Hydrophobic side chains and positive charges lie side by side at this site on a bacterial DM2 domain-containing protein. A binder has to cover the greasy surface of its helices while accommodating the arginines and lysines around them. Here the binder is a nanobody, and both chains are numbered sequentially, without an antibody numbering scheme. All structures and binding changes come from computational prediction, not from experiment.

Target: MATKKKTAGRKKSAKKTAKRPAARKKAAKKATKKSSGKKRAPNPAFMRPLQPSAKLAAVIGNSPMPRTQVISKLWAYIKRNGLQDAKNRRAINADEKLRPLFNNRSQVTMFDLAKIANQNLS

Starting nanobody: QVQLVESGGGLVQAGDSLRVSCAGSGFTFSRFILGWFRQAPGKEREFVASIDSRGSTEYADSVRGRFTISRDNAESMMYLQMNSLKPEDTAVYYCAALDNRRDSSGNHVLEPYWGQGTQVTVSS

## Round 1: S50Y/L98F

S50Y/L98F is predicted to destabilize the complex severely. In the starting design, Ser50 in CDR2 rests against target Phe111, and Leu98 in CDR3 against target Met110 and Phe111. The variant has no reliable placement on the target. Aromatic rings may crowd this hydrophobic patch, though neither substitution can be blamed individually.

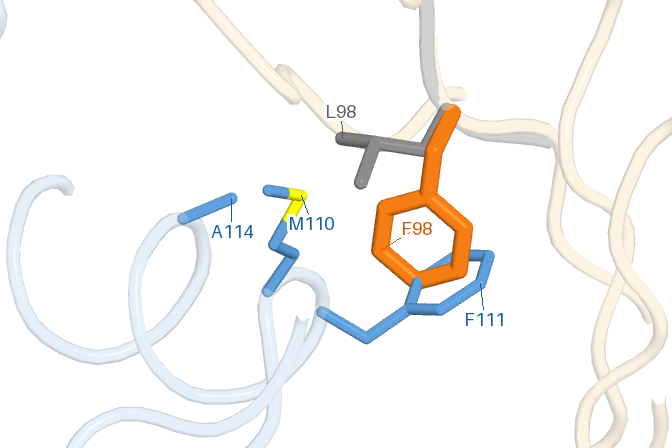
L98F near target Met110, Phe111 and Ala114, overlaid on the earlier pose, with the old side chain gray, the new one orange and target residues blue. In every panel, a dashed line is a polar contact in that particular model; the text goes by what most predictions agree on, which may be fewer bonds.

## Round 2: G35V/R102E

G35V/R102E ranks far worse than the starting design, and the model cannot settle on a binding mode. Arg102 in CDR3 lies near target Lys79, so glutamate should in principle relieve repulsion. Gly35 in CDR1, however, grazes target Phe111, and a branched valine may not fit there. The pairing leaves the value of the charge reversal unknown.

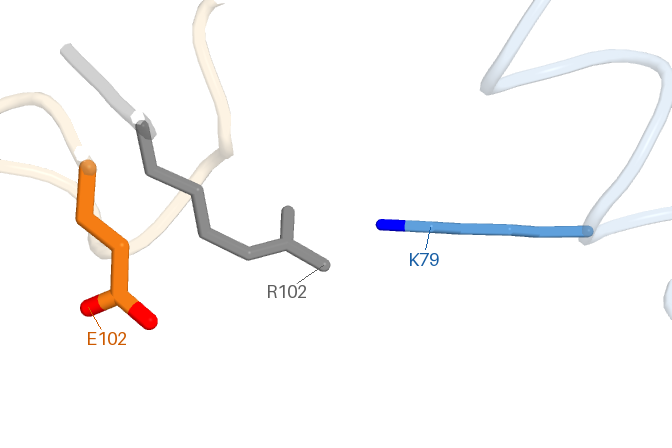
R102E and target Lys79, with the variant overlaid on the earlier pose.

## Round 3: D52S

D52S leaves predicted binding essentially unchanged. Asp52 in CDR2 lies against target Arg90 and forms a salt bridge with it, whereas serine only brushes it. The hydrogen bond from binder Glu58 to target Asn88 also disappears. These polar contacts seem to contribute little here, perhaps because water competes for them. The starting design remains the running best.

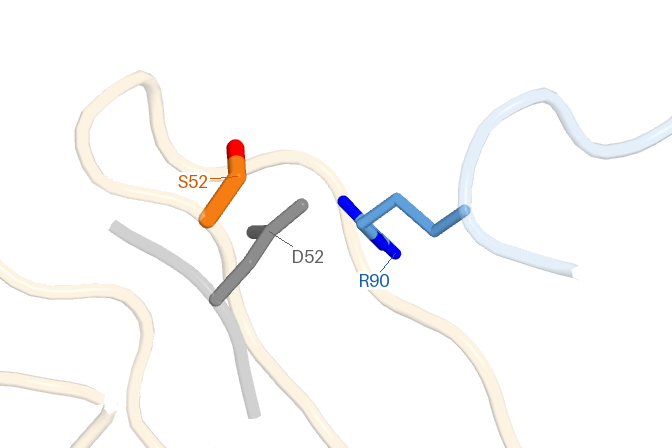
D52S beside target Arg90.

## Round 4: R54D/L98W

With R54D/L98W, the modelled interface deteriorates sharply, leaving no dependable pose. Arg54 in CDR2 has no persistent target contact to lose, while Leu98 sits against target Met110 and Phe111. As in round 1, a bulky aromatic at 98 accompanies a collapse, suggesting limited space, but again a second substitution could be responsible.

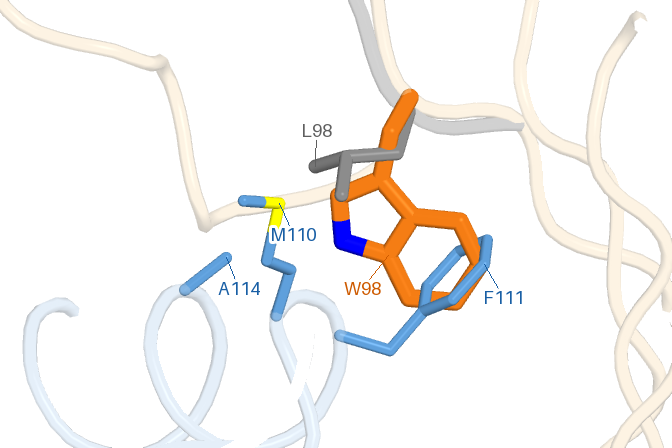
L98W overlaid on the earlier pose, with target Met110, Phe111 and Ala114.

## Round 5: L34G/G35K

L34G/G35K is predicted to impair binding greatly. Both original CDR1 residues touch target Phe111 only lightly, and the variant cannot be placed with confidence. Removing leucine may weaken the nanobody's core, while lysine brings a long, charged side chain toward a hydrophobic ring.

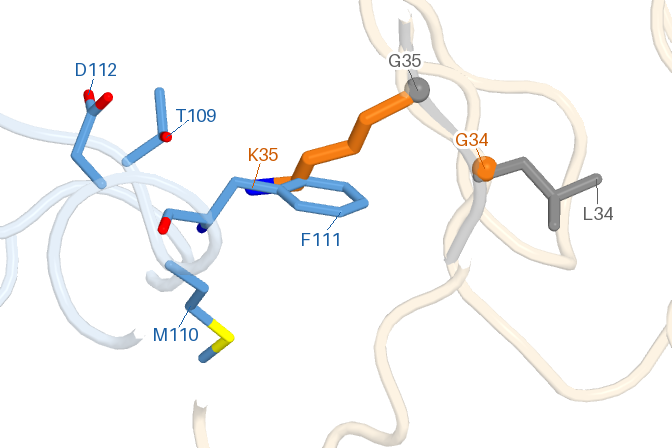
L34G/G35K overlaid on the earlier pose, with target Thr109, Met110, Phe111 and Asp112.

## Round 6: S56T/P112A

S56T/P112A is predicted to boost binding substantially and becomes the running best. In CDR2, Ser56 only skims target Arg90, whereas Thr56 makes a backbone hydrogen bond with it. In CDR3, Pro112 leans on target Ala114, while its alanine replacement lightly touches that residue and target Phe111.

The nanobody also repositions. Its Ile33 now contacts target Arg90, and its Ser50 hydrogen-bonds to the same arginine. Binder Glu58 trades its hydrogen bond with target Asn88 for packing, and binder Glu111 leaves target Phe46. Removing proline's constraint may let CDR3 settle differently, but the credit belongs to the pair.

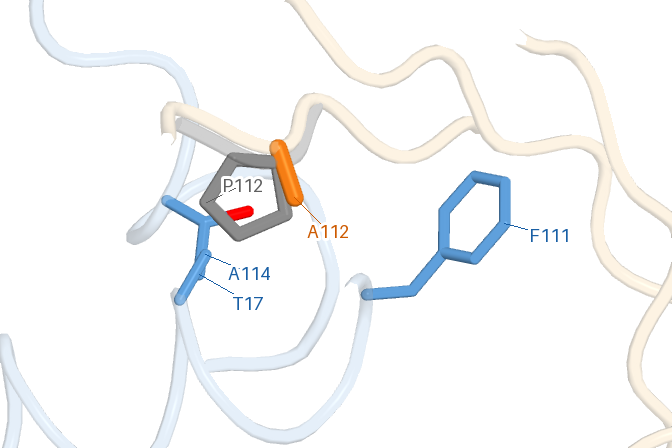
P112A with target Thr17, Phe111 and Ala114, the old binder overlaid on the new pose.

## Round 7: T28Y

T28Y ranks about level with the running best and is not kept. Neither threonine nor tyrosine at this CDR1 position holds a lasting target contact, although the nanobody's placement changes. The added ring apparently has nothing to bury itself against.

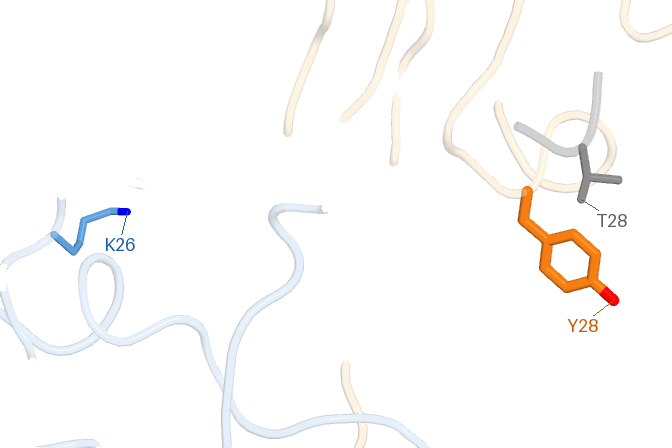
T28Y and target Lys26.

## Round 8: N100D/H108Y

The modelled interface improves with N100D/H108Y, and both CDR3 substitutions are carried forward. Asn100 contacts target Met110, but Asp100 has no stable partner. His108 lies against target Ile71 and Trp75 and hydrogen-bonds to the latter. Tyr108 makes a backbone hydrogen bond with Trp75 and spreads across target Trp75, Arg90 and Met110.

As the binder resettles, its Asn107 and Leu110 gain contact with target Trp75, and Asn107 hydrogen-bonds to target Lys79. The hydrogen bonds from binder Ser50 and Thr56 to target Arg90 are lost. Better coverage of the tryptophan plausibly outweighs those losses, though neither substitution is tested alone.

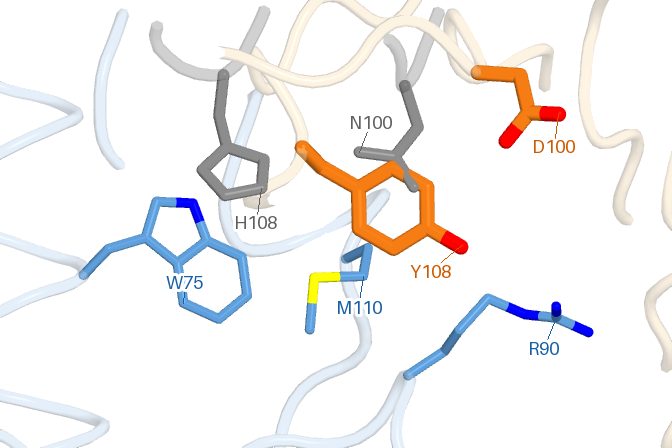
N100D/H108Y with target Trp75, Arg90 and Met110, the old binder overlaid on the new pose.

## Round 9: I33W/E58N

I33W/E58N makes little difference to predicted binding and is set aside. Trp33 in CDR1 keeps isoleucine's contacts with target Arg90 and Phe111 and also reaches target Met110. Position 58 in CDR2 stays at the fringe of target Asn88. Binder Asp52 replaces Tyr108 against target Arg90, binder Arg54 approaches that like charge, and binder Glu111 loses a salt bridge to target Arg67. The gains and losses may simply cancel.

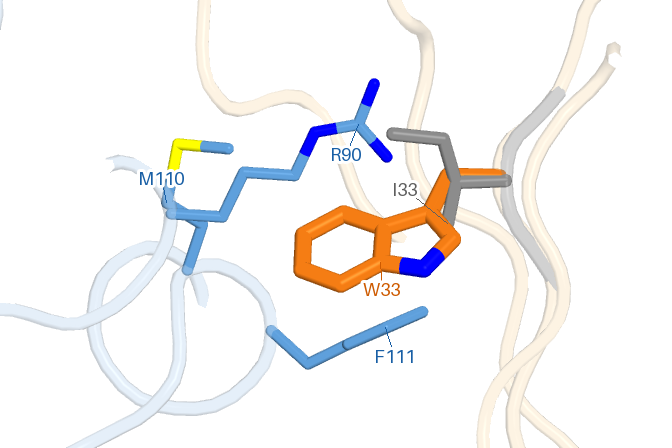
I33W with target Arg90, Met110 and Phe111, the old binder overlaid on the new pose.

## Round 10: D99S

D99S is predicted to stabilize the complex and joins the running best. Neither side chain at this CDR3 position engages the target consistently. Elsewhere, binder Asp52 gains packing against target Arg90, Tyr108 loses it, and the salt bridge from binder Glu111 to target Arg67 goes. The same changes occur without benefit in round 9, so the contacts do not explain this result. An effect on loop conformation is possible.

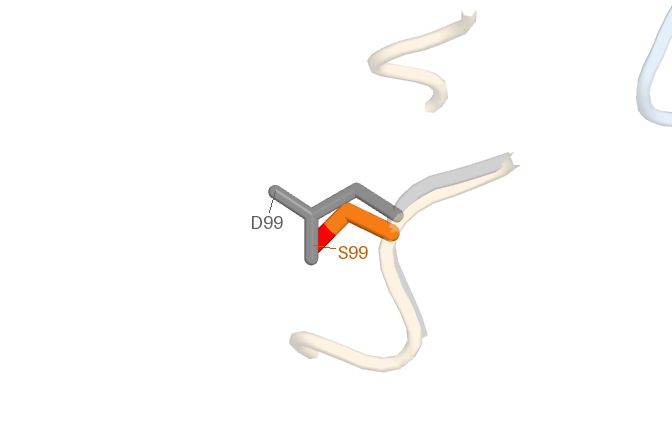
D99S, with no target residue close enough to be drawn.

## Round 11: G35N/Y108L

G35N/Y108L ranks worse than the running best. Asn35 presses against target Phe111, which glycine only grazes, while binder Ile33 loses its contact with that ring. Leu108 keeps the backbone hydrogen bond to target Trp75 but lacks tyrosine's contact with target Met110. Binder Phe47 and Asp52 also lose their packing against target Thr109 and Arg90, respectively. Crowding at 35, reduced coverage at 108, or both could be the cause.

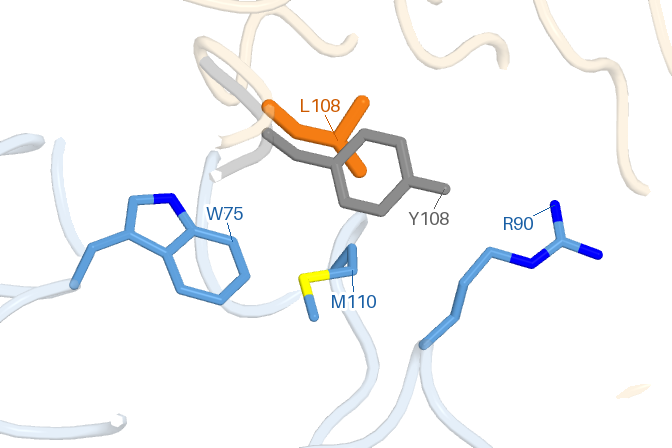
Y108L with target Trp75, Arg90 and Met110.

## Round 12: G35W

G35W is predicted to diminish binding drastically. Glycine's light contact with target Phe111 gives way to a complex with no trustworthy arrangement. This substitution isolates position 35, and it agrees with the setbacks involving valine, lysine and asparagine. The likely reading is that glycine leaves room for the target's ring.

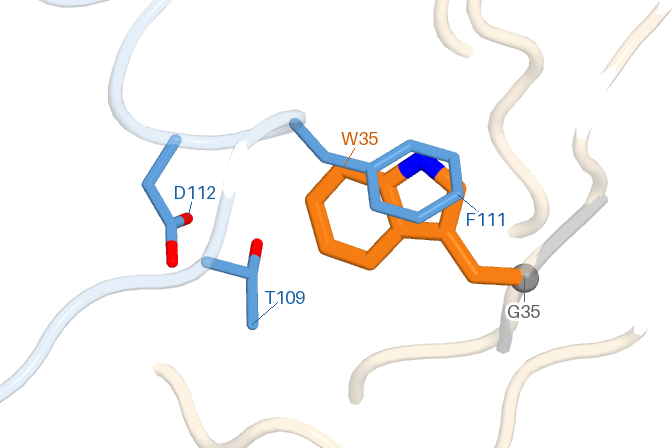
G35W overlaid on the earlier pose, with target Thr109, Phe111 and Asp112.

## Round 13: A97Y

Under A97Y, the modelled interface deteriorates. Alanine and tyrosine at the base of CDR3 both make only glancing contact with target Phe111, so the contacts offer no explanation. The larger side chain might disturb the loop's footing on the nanobody itself.

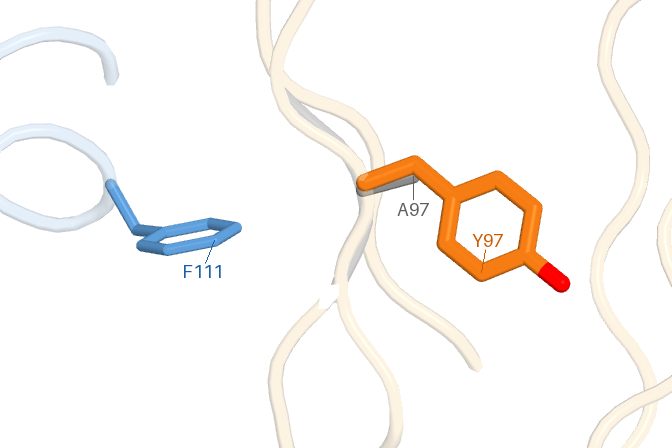
A97Y near target Phe111.

## Round 14: N107V/L110I

N107V/L110I is predicted to destabilize the complex heavily, and no credible pose emerges. In CDR3, Asn107 rests on target Trp75 and hydrogen-bonds to target Lys79, a bond valine's side chain cannot make. Binder Leu110 nestles among target Ile71, Trp75, Met110, Leu113 and Ala114, with a backbone hydrogen bond to target Arg67. Isoleucine branches closer to the backbone and may fit this pocket poorly, though either substitution could account for the loss.

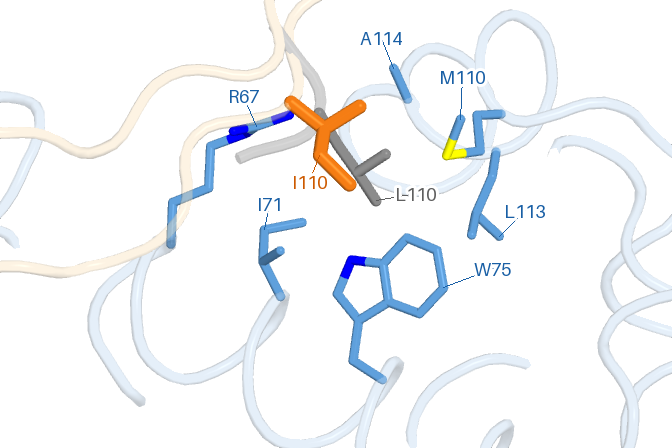
L110I overlaid on the earlier pose, with target Arg67, Ile71, Trp75, Met110, Leu113 and Ala114.

## Round 15: L110M

L110M ranks far below the running best. The new methionine keeps the backbone hydrogen bond to target Arg67 and still reaches target Ile71, Trp75, Leu113 and Ala114. It loses contact with the target's own Met110, and binder Asp52 loses its packing against target Arg90. So large a penalty suggests that the pocket selects for leucine's shape as well as its hydrophobicity.

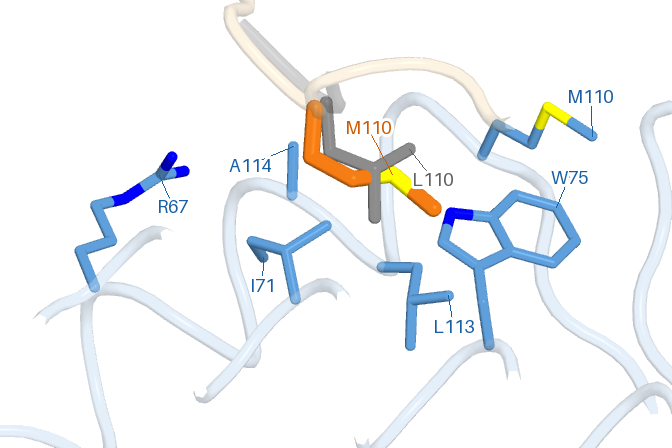
L110M with target Arg67, Ile71, Trp75, Met110, Leu113 and Ala114.

## What the target wants

The best design overall is the one from round 10, carrying S56T/D99S/N100D/H108Y/P112A. It ranks far better than the start, and its interface is predicted with confidence.

Final nanobody: QVQLVESGGGLVQAGDSLRVSCAGSGFTFSRFILGWFRQAPGKEREFVASIDSRGTTEYADSVRGRFTISRDNAESMMYLQMNSLKPEDTAVYYCAALSDRRDSSGNYVLEAYWGQGTQVTVSS

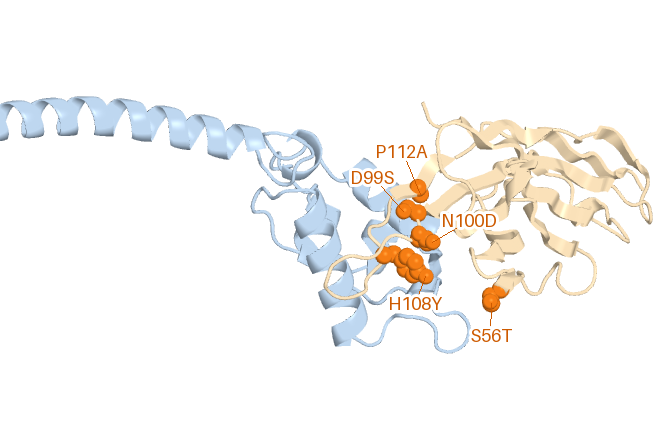
The final complex, with the target pale blue, the binder pale orange and side chains that differ from the start as orange spheres.

The predictions favor a close fit around two hydrophobic features. Target Phe111 is surrounded by binder Ile33, Ala96, Leu98 and the framework aromatics Phe37 and Trp114, with glycine preferred at 35. The pocket beside target Trp75 takes leucine at binder position 110, supported by backbone hydrogen bonds from binder Val109 and Leu110 to target Arg67. Next to it, the favored design has Asn107 reaching target Lys79 and Tyr108 against target Met110.

The predictions also favor serine over aspartate at binder position 99, and Thr56 together with Ala112. Binder Asp52 pairs with target Arg90 in the final model, although that salt bridge appears dispensable in the starting design. They argue against bulk at binder positions 35 and 97 and, less certainly, aromatics at 98. Even a conservative hydrophobic replacement for binder Leu110 is best avoided.